The target is the protein component of ribonuclease P from Mycoplasma.

Target sequence: MKKKYRLRKITEFKEVLRKGKSIKTSNLIFIYLPKQINKENSKNNIKIGIIIPKKKCKKAVDRNYLKRVIWAIHSNIQLNNLPSCFSIFLYTSYFYSRYQYKKIDFLAIEKDIKKIYSILLKKCS

Starting nanobody, numbered sequentially rather than by an antibody scheme: QVQLVESGGGLVQAGGSLRLSCAASGFTSRILEMAWYRQAPGKEREWVAAITVGNGNPKYADSVKGRFTISRDNAKNTVYLQMNSLKPEDTAVYYCYVLGYRSYWGQGTQVTVSA

In silico complex, binder last:
């Protein structure tokens, strides 16, 4: 994932979690907060963060793997077409119930991400 | 100070019903998802049901579909688990789980289903 699309600042994570709107699928919760355009230069990009709670996923190797699943799916998505917002992905407890058995349906996660972005485009148009 | 308070557990005969409640308080950030897990003696904690906050989209483990119903009171940040047609294999400690800014677990409530 290119650096310009990554949500990095802790203050931005907190603000999205507090004020953002949500789109929910079977596997993912997506929280987004539109950026104020008049405050920035003309270059506007979606910023994407991922939260994997330690109490839910204790091993660092598993948390890193789950982040990489989301980033890998984004390699085939044109992010410059998405609305300018701060955003966060989280996995649902339904997803974790299946991951407990080490079964990842990569296509289902990809379908959910594409559905989220389809809904996001409608809400911001 | 975050608190999760489970209630409604107890002893019931097979075929009976119980309603579990989990009241969430002390949250300074919004709640994203509420769920129930259970742990039988000698077994790992297993996911039972979950509901996302907002759209109220419930999900269930295959073992409880059609018998259990998860629901939520938005105004009170309370999640319920209506358990019908209970079986001895439903005997477990039931735990409330809440996802907000962080994830939180309750202390559990015992459900015992006698034959």

All structures and binding outcomes here come from computational prediction, not from measurement.

Round 1 makes T52V in the binder's CDR2, and the mutant looks like an improvement in predicted binding. Thr52 rests against Lys24 on a target strand. Valine keeps that contact and adds one with target Ile29. The two side chains have nearly the same shape, but valine has a methyl in place of the hydroxyl, which probably suits the nonpolar isoleucine better. This variant becomes the parent, the best design so far and the base for further edits.

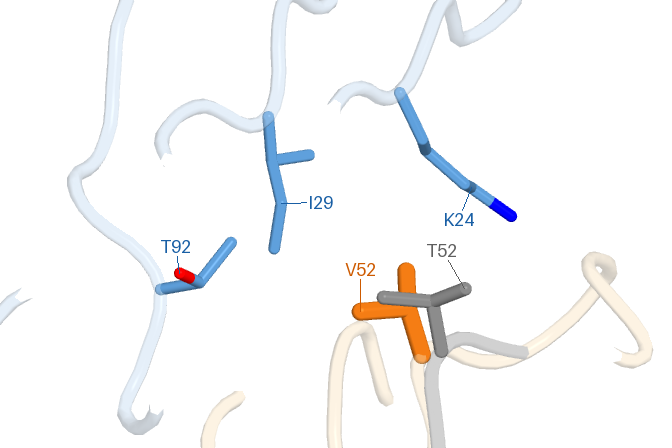
T52V beside target Lys24, Ile29 and Thr92, with the old side chain in gray, the new one in orange and target residues in blue. Each close-up shows one of several predicted models, with close polar atoms joined by dashes; the discussion ignores those that don't recur across predictions.

Round 2 combines L32V in CDR1 with Y97L in CDR3. The variant is expected to bind far less tightly than the parent. Binder Leu32 had touched Ile31 and Leu90 on the target's strands, while binder Tyr97 lay against Lys56 in a target loop. With both side chains smaller, no reliable complex emerges. Either loss of bulk could be responsible, and both edits are dropped.

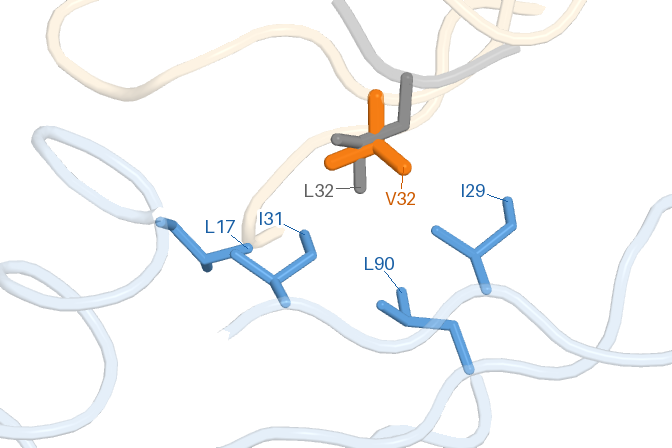
L32V with target Leu17, Ile29, Ile31 and Leu90.

Round 3 introduces S103D in CDR3, which is predicted to raise binding. Ser103 touches only target Pro53. Aspartate keeps that contact, leans against target Lys55 and forms hydrogen bonds to the backbone of Lys55 and Lys56. A carboxylate is a good acceptor for backbone NH groups, and its negative charge probably also suits this lysine-rich loop. S103D joins T52V in the parent.

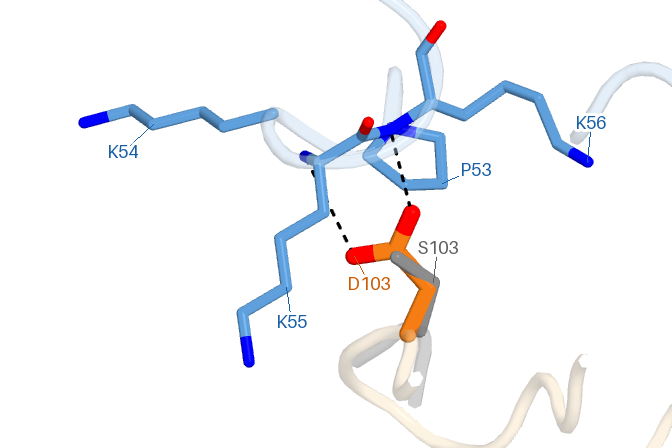
S103D beside target Pro53, Lys54, Lys55 and Lys56.

Round 4 pairs R30T in CDR1 with Y101S in CDR3, and the computed result is a large loss in affinity. Binder Arg30 had donated hydrogen bonds to the backbone of target Leu17 and Gly20, whereas threonine makes no lasting contact. Binder Tyr101 had covered Leu17, which serine only grazes. Elsewhere, binder Leu32 trades target Leu90 for Ile29, binder Val52 leaves Ile29, and binder Lys59 no longer rests on target Ser26. Both new side chains seem too short for this region, though their effects cannot be separated. The parent stays.

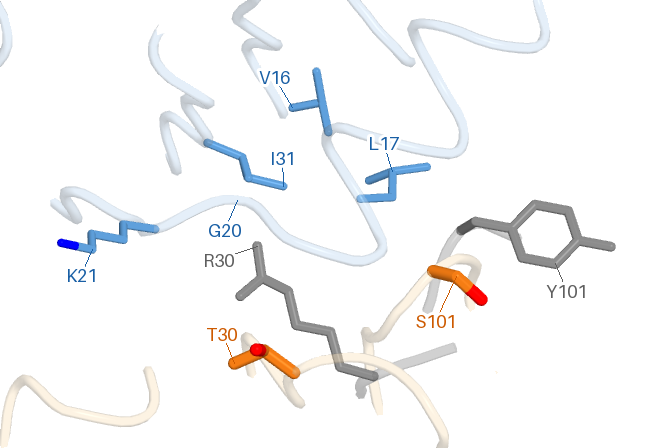
R30T and Y101S near target Val16, Leu17, Gly20, Lys21 and Ile31.

Round 5 makes G54Y in CDR2 and D103K in CDR3. In the prediction, this mutant looks like a long step backward. Binder Gly54 had only brushed target Lys24, and binder Asp103 had held the Lys55 loop. The nanobody now adopts a different pose, with Tyr54 against target Ile73, Phe106, Leu107 and Glu110, and hydrogen-bonded to the glutamate. Binder Lys103 lands against target Arg68, placing like charges together. Added bulk or reversed charge could have displaced the binder, and the new contacts evidently do not compensate. Neither edit is kept.

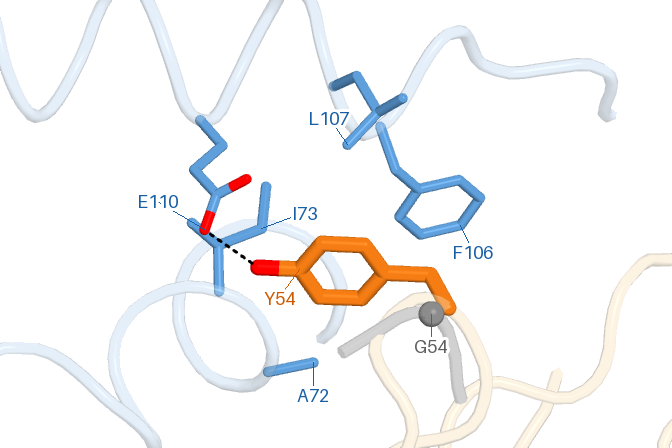
G54Y with target Ile73, Phe106, Leu107 and Glu110, the old binder superimposed on the new pose.

Round 6 tests E33R in CDR1 with V52S in CDR2, a variant that should, by the model, bind much more weakly than the parent. Binder Glu33 had hydrogen-bonded to both the side chain and the backbone of Ser93, in a target helix. Arginine is a donor and cannot replace those accepting oxygens, while serine removes the nonpolar surface that binder Val52 offered target Ile29. No dependable pose is found, so these are only plausible causes. The pair is discarded.

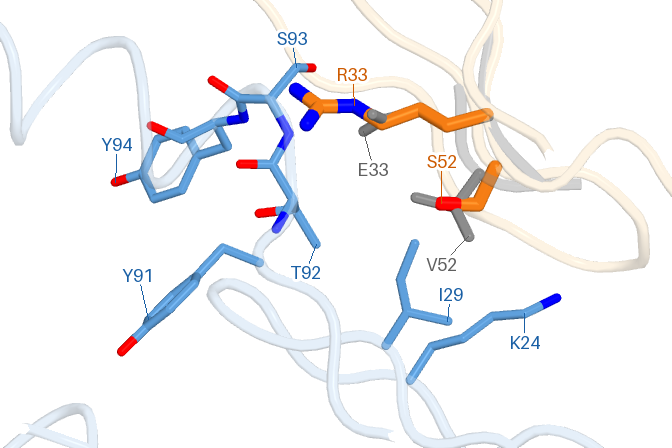
V52S and E33R overlaid on the parent's pose, near target Lys24, Ile29, Thr92, Ser93 and Tyr94.

Round 7 introduces Y97K in CDR3, which is predicted to lower binding sharply. The binder's tyrosine ring had lain against target Lys56, and without it the model cannot place the nanobody with confidence. An aromatic face is a good partner for a lysine side chain, whereas a second lysine gives up that surface and may add repulsion. Tyr97 stays.

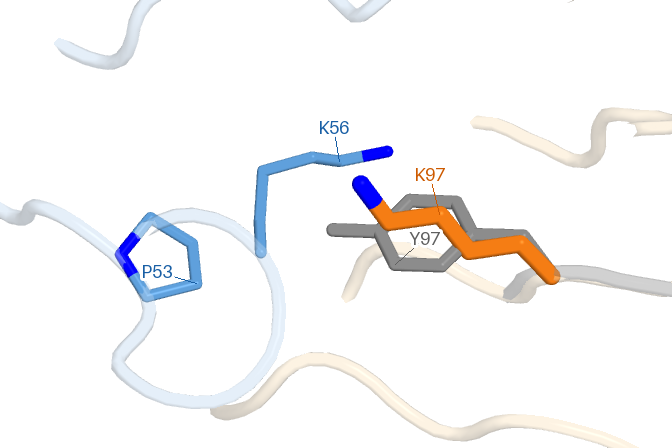
Y97K overlaid on the parent's pose, beside target Pro53 and Lys56.

Round 8 makes K59I in CDR2, and the computed reading is a large drop in affinity. Binder Lys59 hydrogen-bonds to Ser26 in a target loop and lies against both that serine and target Tyr94. Isoleucine retains only the tyrosine contact. Lysine probably serves twice here, with a hydrocarbon stem for the ring and an amino tip for the serine, and isoleucine can imitate only the stem. The edit is rejected.

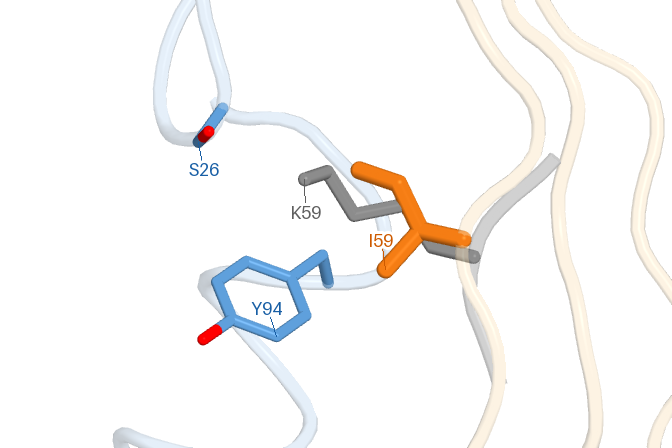
K59I with target Ser26 and Tyr94.

Round 9 joins R30G in CDR1 to R102D in CDR3, and the mutant's predicted binding looks far poorer. Glycine loses the hydrogen bonds that binder Arg30 made to the target backbone. Binder Arg102 had sat near the like charge of target Lys55, but aspartate forms no stable contact in its place. Binder Lys59 also stops resting on target Ser26, and binder Asp103 loses its bond to the Lys55 backbone. Any electrostatic relief appears to be outweighed, although neither edit is isolated. The parent is unchanged.

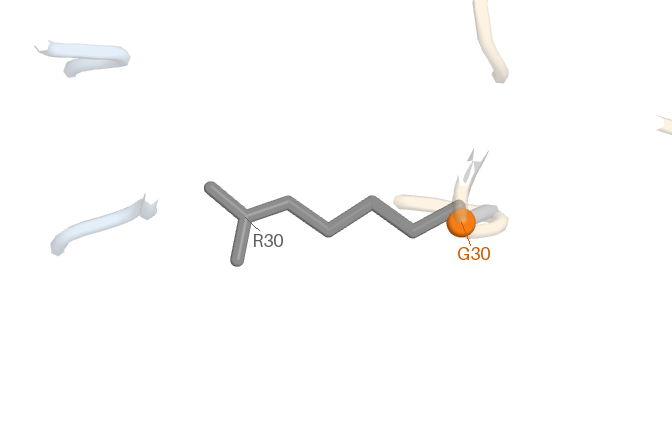
R30G, with the old binder superimposed on the new pose and no target residue near enough to draw.

Round 10 tries R102D again, now with E33N in CDR1. The variant is expected to bind much less tightly than the parent, and it yields no trustworthy pose. Asparagine is shorter than glutamate and uncharged, so it may fail to reproduce the bonds to target Ser93. R102D has now appeared twice, each time alongside the removal of a hydrogen-bonding side chain, so its own effect remains unknown. Both edits are set aside.

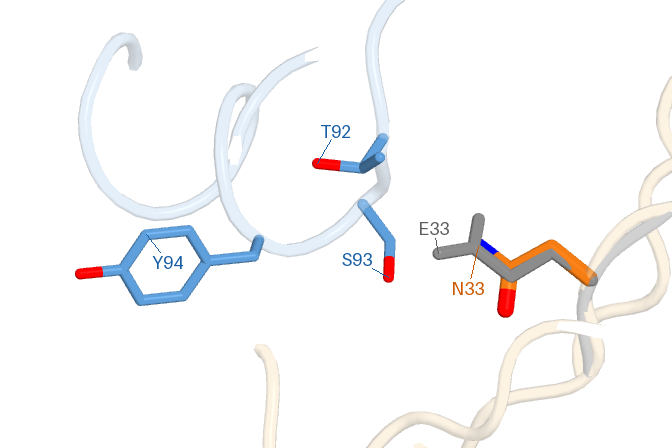
E33N overlaid on the parent's pose, near target Thr92, Ser93 and Tyr94.

Round 11 introduces E33S in CDR1 and V53Y in CDR2, which together are predicted to reduce binding greatly. Again the complex cannot be placed reliably. Serine probably falls short of target Ser93. Binder Val53 had bonded to target Lys24 through its backbone, which tyrosine could do in principle, though a large ring might disturb the loop. The two possibilities cannot be told apart, and neither edit is carried forward.

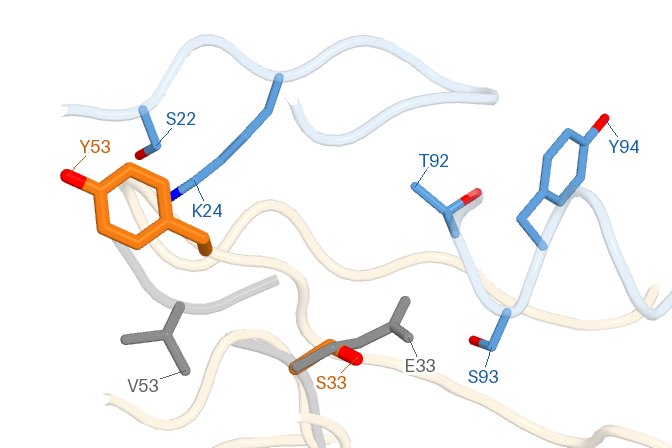
V53Y and E33S overlaid on the parent's pose, near target Ser22, Lys24, Thr92, Ser93 and Tyr94.

Round 12 makes L99I in CDR3, with probably no real difference in predicted affinity. Binder Leu99 touches target Pro53, and isoleucine touches both Pro53 and Leu90. Meanwhile, Tyr37 in the binder's framework loses a hydrogen bond to target Lys56. The gain and loss may offset each other, and the site seems to accept either isomer. The parent keeps leucine.

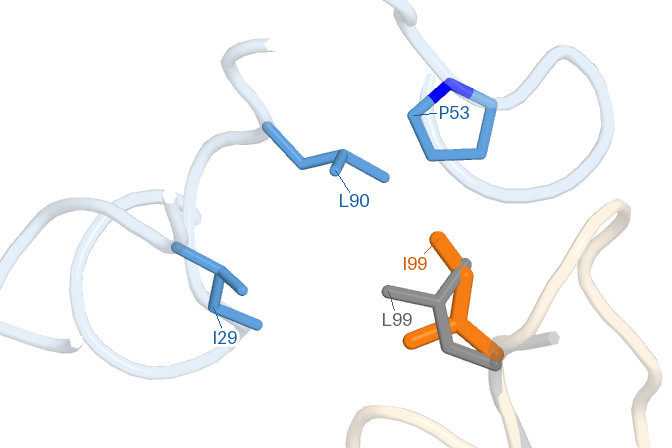
L99I among target Ile29, Pro53 and Leu90.

Round 13 tests Y97Q in CDR3, and in the model the mutant looks like a major setback. The binder's ring is again removed from target Lys56, and no convincing pose remains. Glutamine is neutral, so charge repulsion cannot be the common explanation at this position. Leucine, lysine and glutamine all lack tyrosine's broad aromatic face, which is the likelier requirement. The edit is dropped.

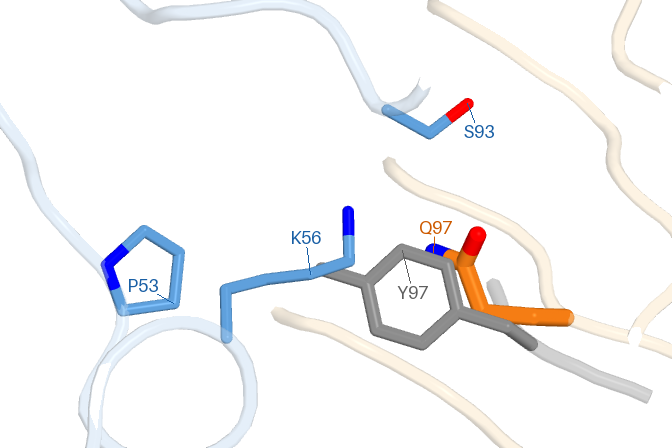
Y97Q near target Pro53, Lys56 and Ser93.

Round 14 makes E33L alone in CDR1. The variant is expected to bind far more weakly than the parent. Leucine has roughly the bulk of glutamate but cannot accept hydrogen bonds from target Ser93, and the model finds no settled complex. This single edit shows that changing binder Glu33 is enough to cause a large predicted loss, consistent with the three paired edits at this position. Glutamate stays.

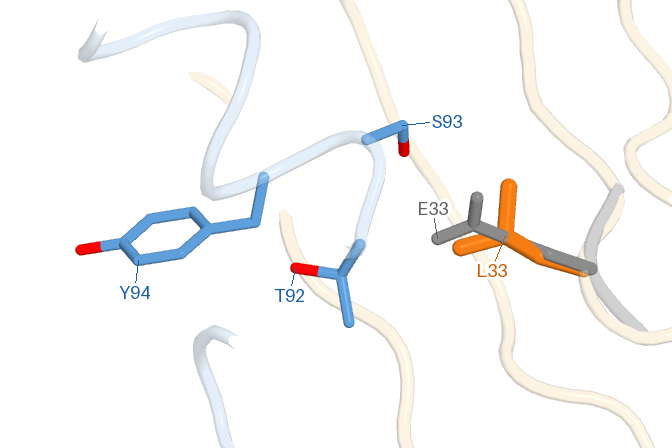
E33L overlaid on the parent's pose, near target Thr92, Ser93 and Tyr94.

Round 15 introduces L99A in CDR3, which is predicted to weaken binding greatly. Alanine gives up leucine's contact with target Pro53 and makes no consistent replacement. Binder Leu32 also leaves target Leu90, while binder Asp103 loses both Pro53 and its bond to the Lys55 backbone. A new hydrogen bond from binder Tyr97 to target Lys56 does not make up for this. The larger side chain at position 99 appears to support its neighbors' contacts as well as its own, and it is retained.

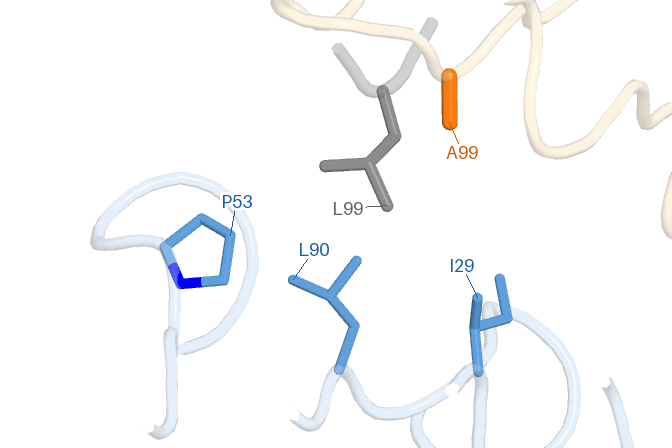
L99A among target Ile29, Pro53 and Leu90.

Round 16 makes L32M in CDR1, and the computed outcome is a steep loss in affinity. Binder Leu32 contacts target Ile31 and Leu90, whereas methionine contacts Ile29 and Ile31. Binder Arg30 loses its bond to the target's Leu17 backbone, binder Asp103 loses its bond to the Lys55 backbone, and binder Lys59 no longer lies against Ser26. A flexible, unbranched chain may seat the binder less well, so nonpolar character alone seems insufficient. The edit is not kept.

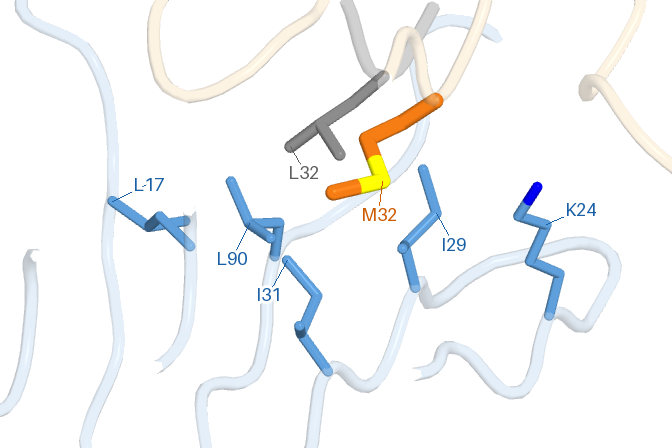
L32M with target Leu17, Lys24, Ile29, Ile31 and Leu90.

Round 17 tests L99F in CDR3, and the mutant looks much worse in predicted binding. The binder's leucine had fitted against target Pro53, but with phenylalanine there is no credible pose to inspect. Since isoleucine is tolerated and alanine is not, the simplest inference is a space of limited size, which alanine underfills and a rigid ring crowds. Leu99 remains.

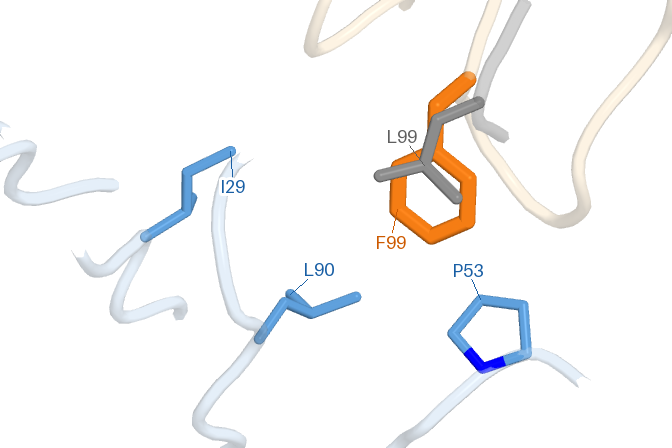
L99F among target Ile29, Pro53 and Leu90.

Round 18 combines L32I in CDR1 with N55D in CDR2. The variant is expected to bind more tightly than the parent. Binder Ile32 keeps target Ile31 and Leu90 and adds Ile29. Binder Asp55, like the asparagine before it, only skims target Lys24, though its charge may help at a distance. Binder Arg30 exchanges its bond to the Leu17 backbone for contact with target Leu17 and Ile31, and binder Tyr101 gains target Ile51. Fuller coverage of the nonpolar strands is a reasonable explanation, but neither edit can be credited alone. Both are kept.

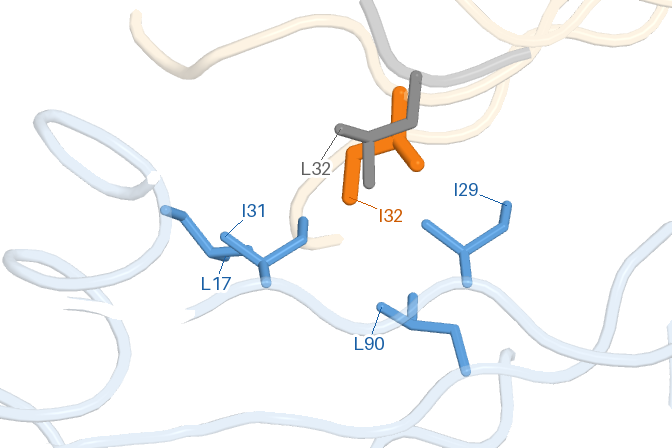
L32I with target Leu17, Ile29, Ile31 and Leu90.

The best design overall carries L32I, T52V, N55D and S103D. It has a confidently modelled interface and is predicted to bind far better than the starting nanobody.

Final sequence: QVQLVESGGGLVQAGGSLRLSCAASGFTSRIIEMAWYRQAPGKEREWVAAIVVGDGNPKYADSVKGRFTISRDNAKNTVYLQMNSLKPEDTAVYYCYVLGYRDYWGQGTQVTVSA

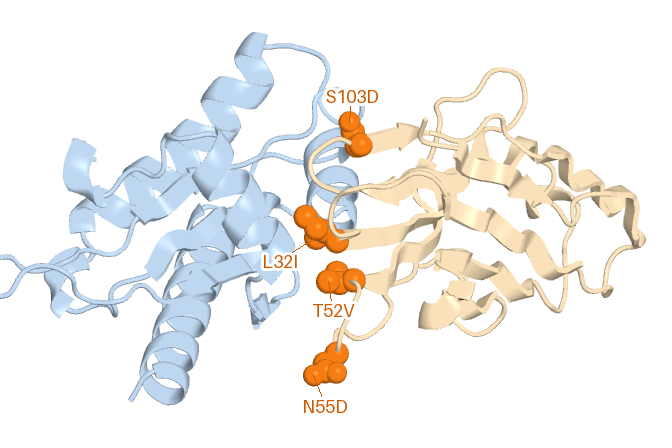
The whole final complex, with the target in pale blue, the binder in pale orange and side chains that differ from the start as orange spheres.

Against this target, the predictions favor branched aliphatic side chains over the patch formed by Ile29, Ile31, Leu90 and Pro53. In the binder, that means valine at 52, leucine or isoleucine at 99, and leucine or isoleucine at 32, where isoleucine is tested only with Asp55. Fit appears to matter as much as hydrophobicity, since methionine at 32 and alanine or phenylalanine at 99 are strongly disfavored.

Around that patch, the predictions favor specific polar and aromatic partners. Binder Glu33 holds target Ser93, binder Lys59 reaches target Ser26, and binder Asp103 and Tyr97 meet the target loop at Lys55 and Lys56. Binder Arg30 and Tyr101 cover the region around target Leu17 and seem worth keeping, though the evidence comes only from paired edits. The binder's framework Trp47, against target Ser93, Tyr94 and Ser97, also contributes contacts but is never varied.

The changes to avoid are replacing the hydrogen-bonding side chains at binder positions 33 and 59 with hydrocarbon, removing the ring at 97, and probably placing positive charge at 97 or 103, next to the target's lysine-rich loop.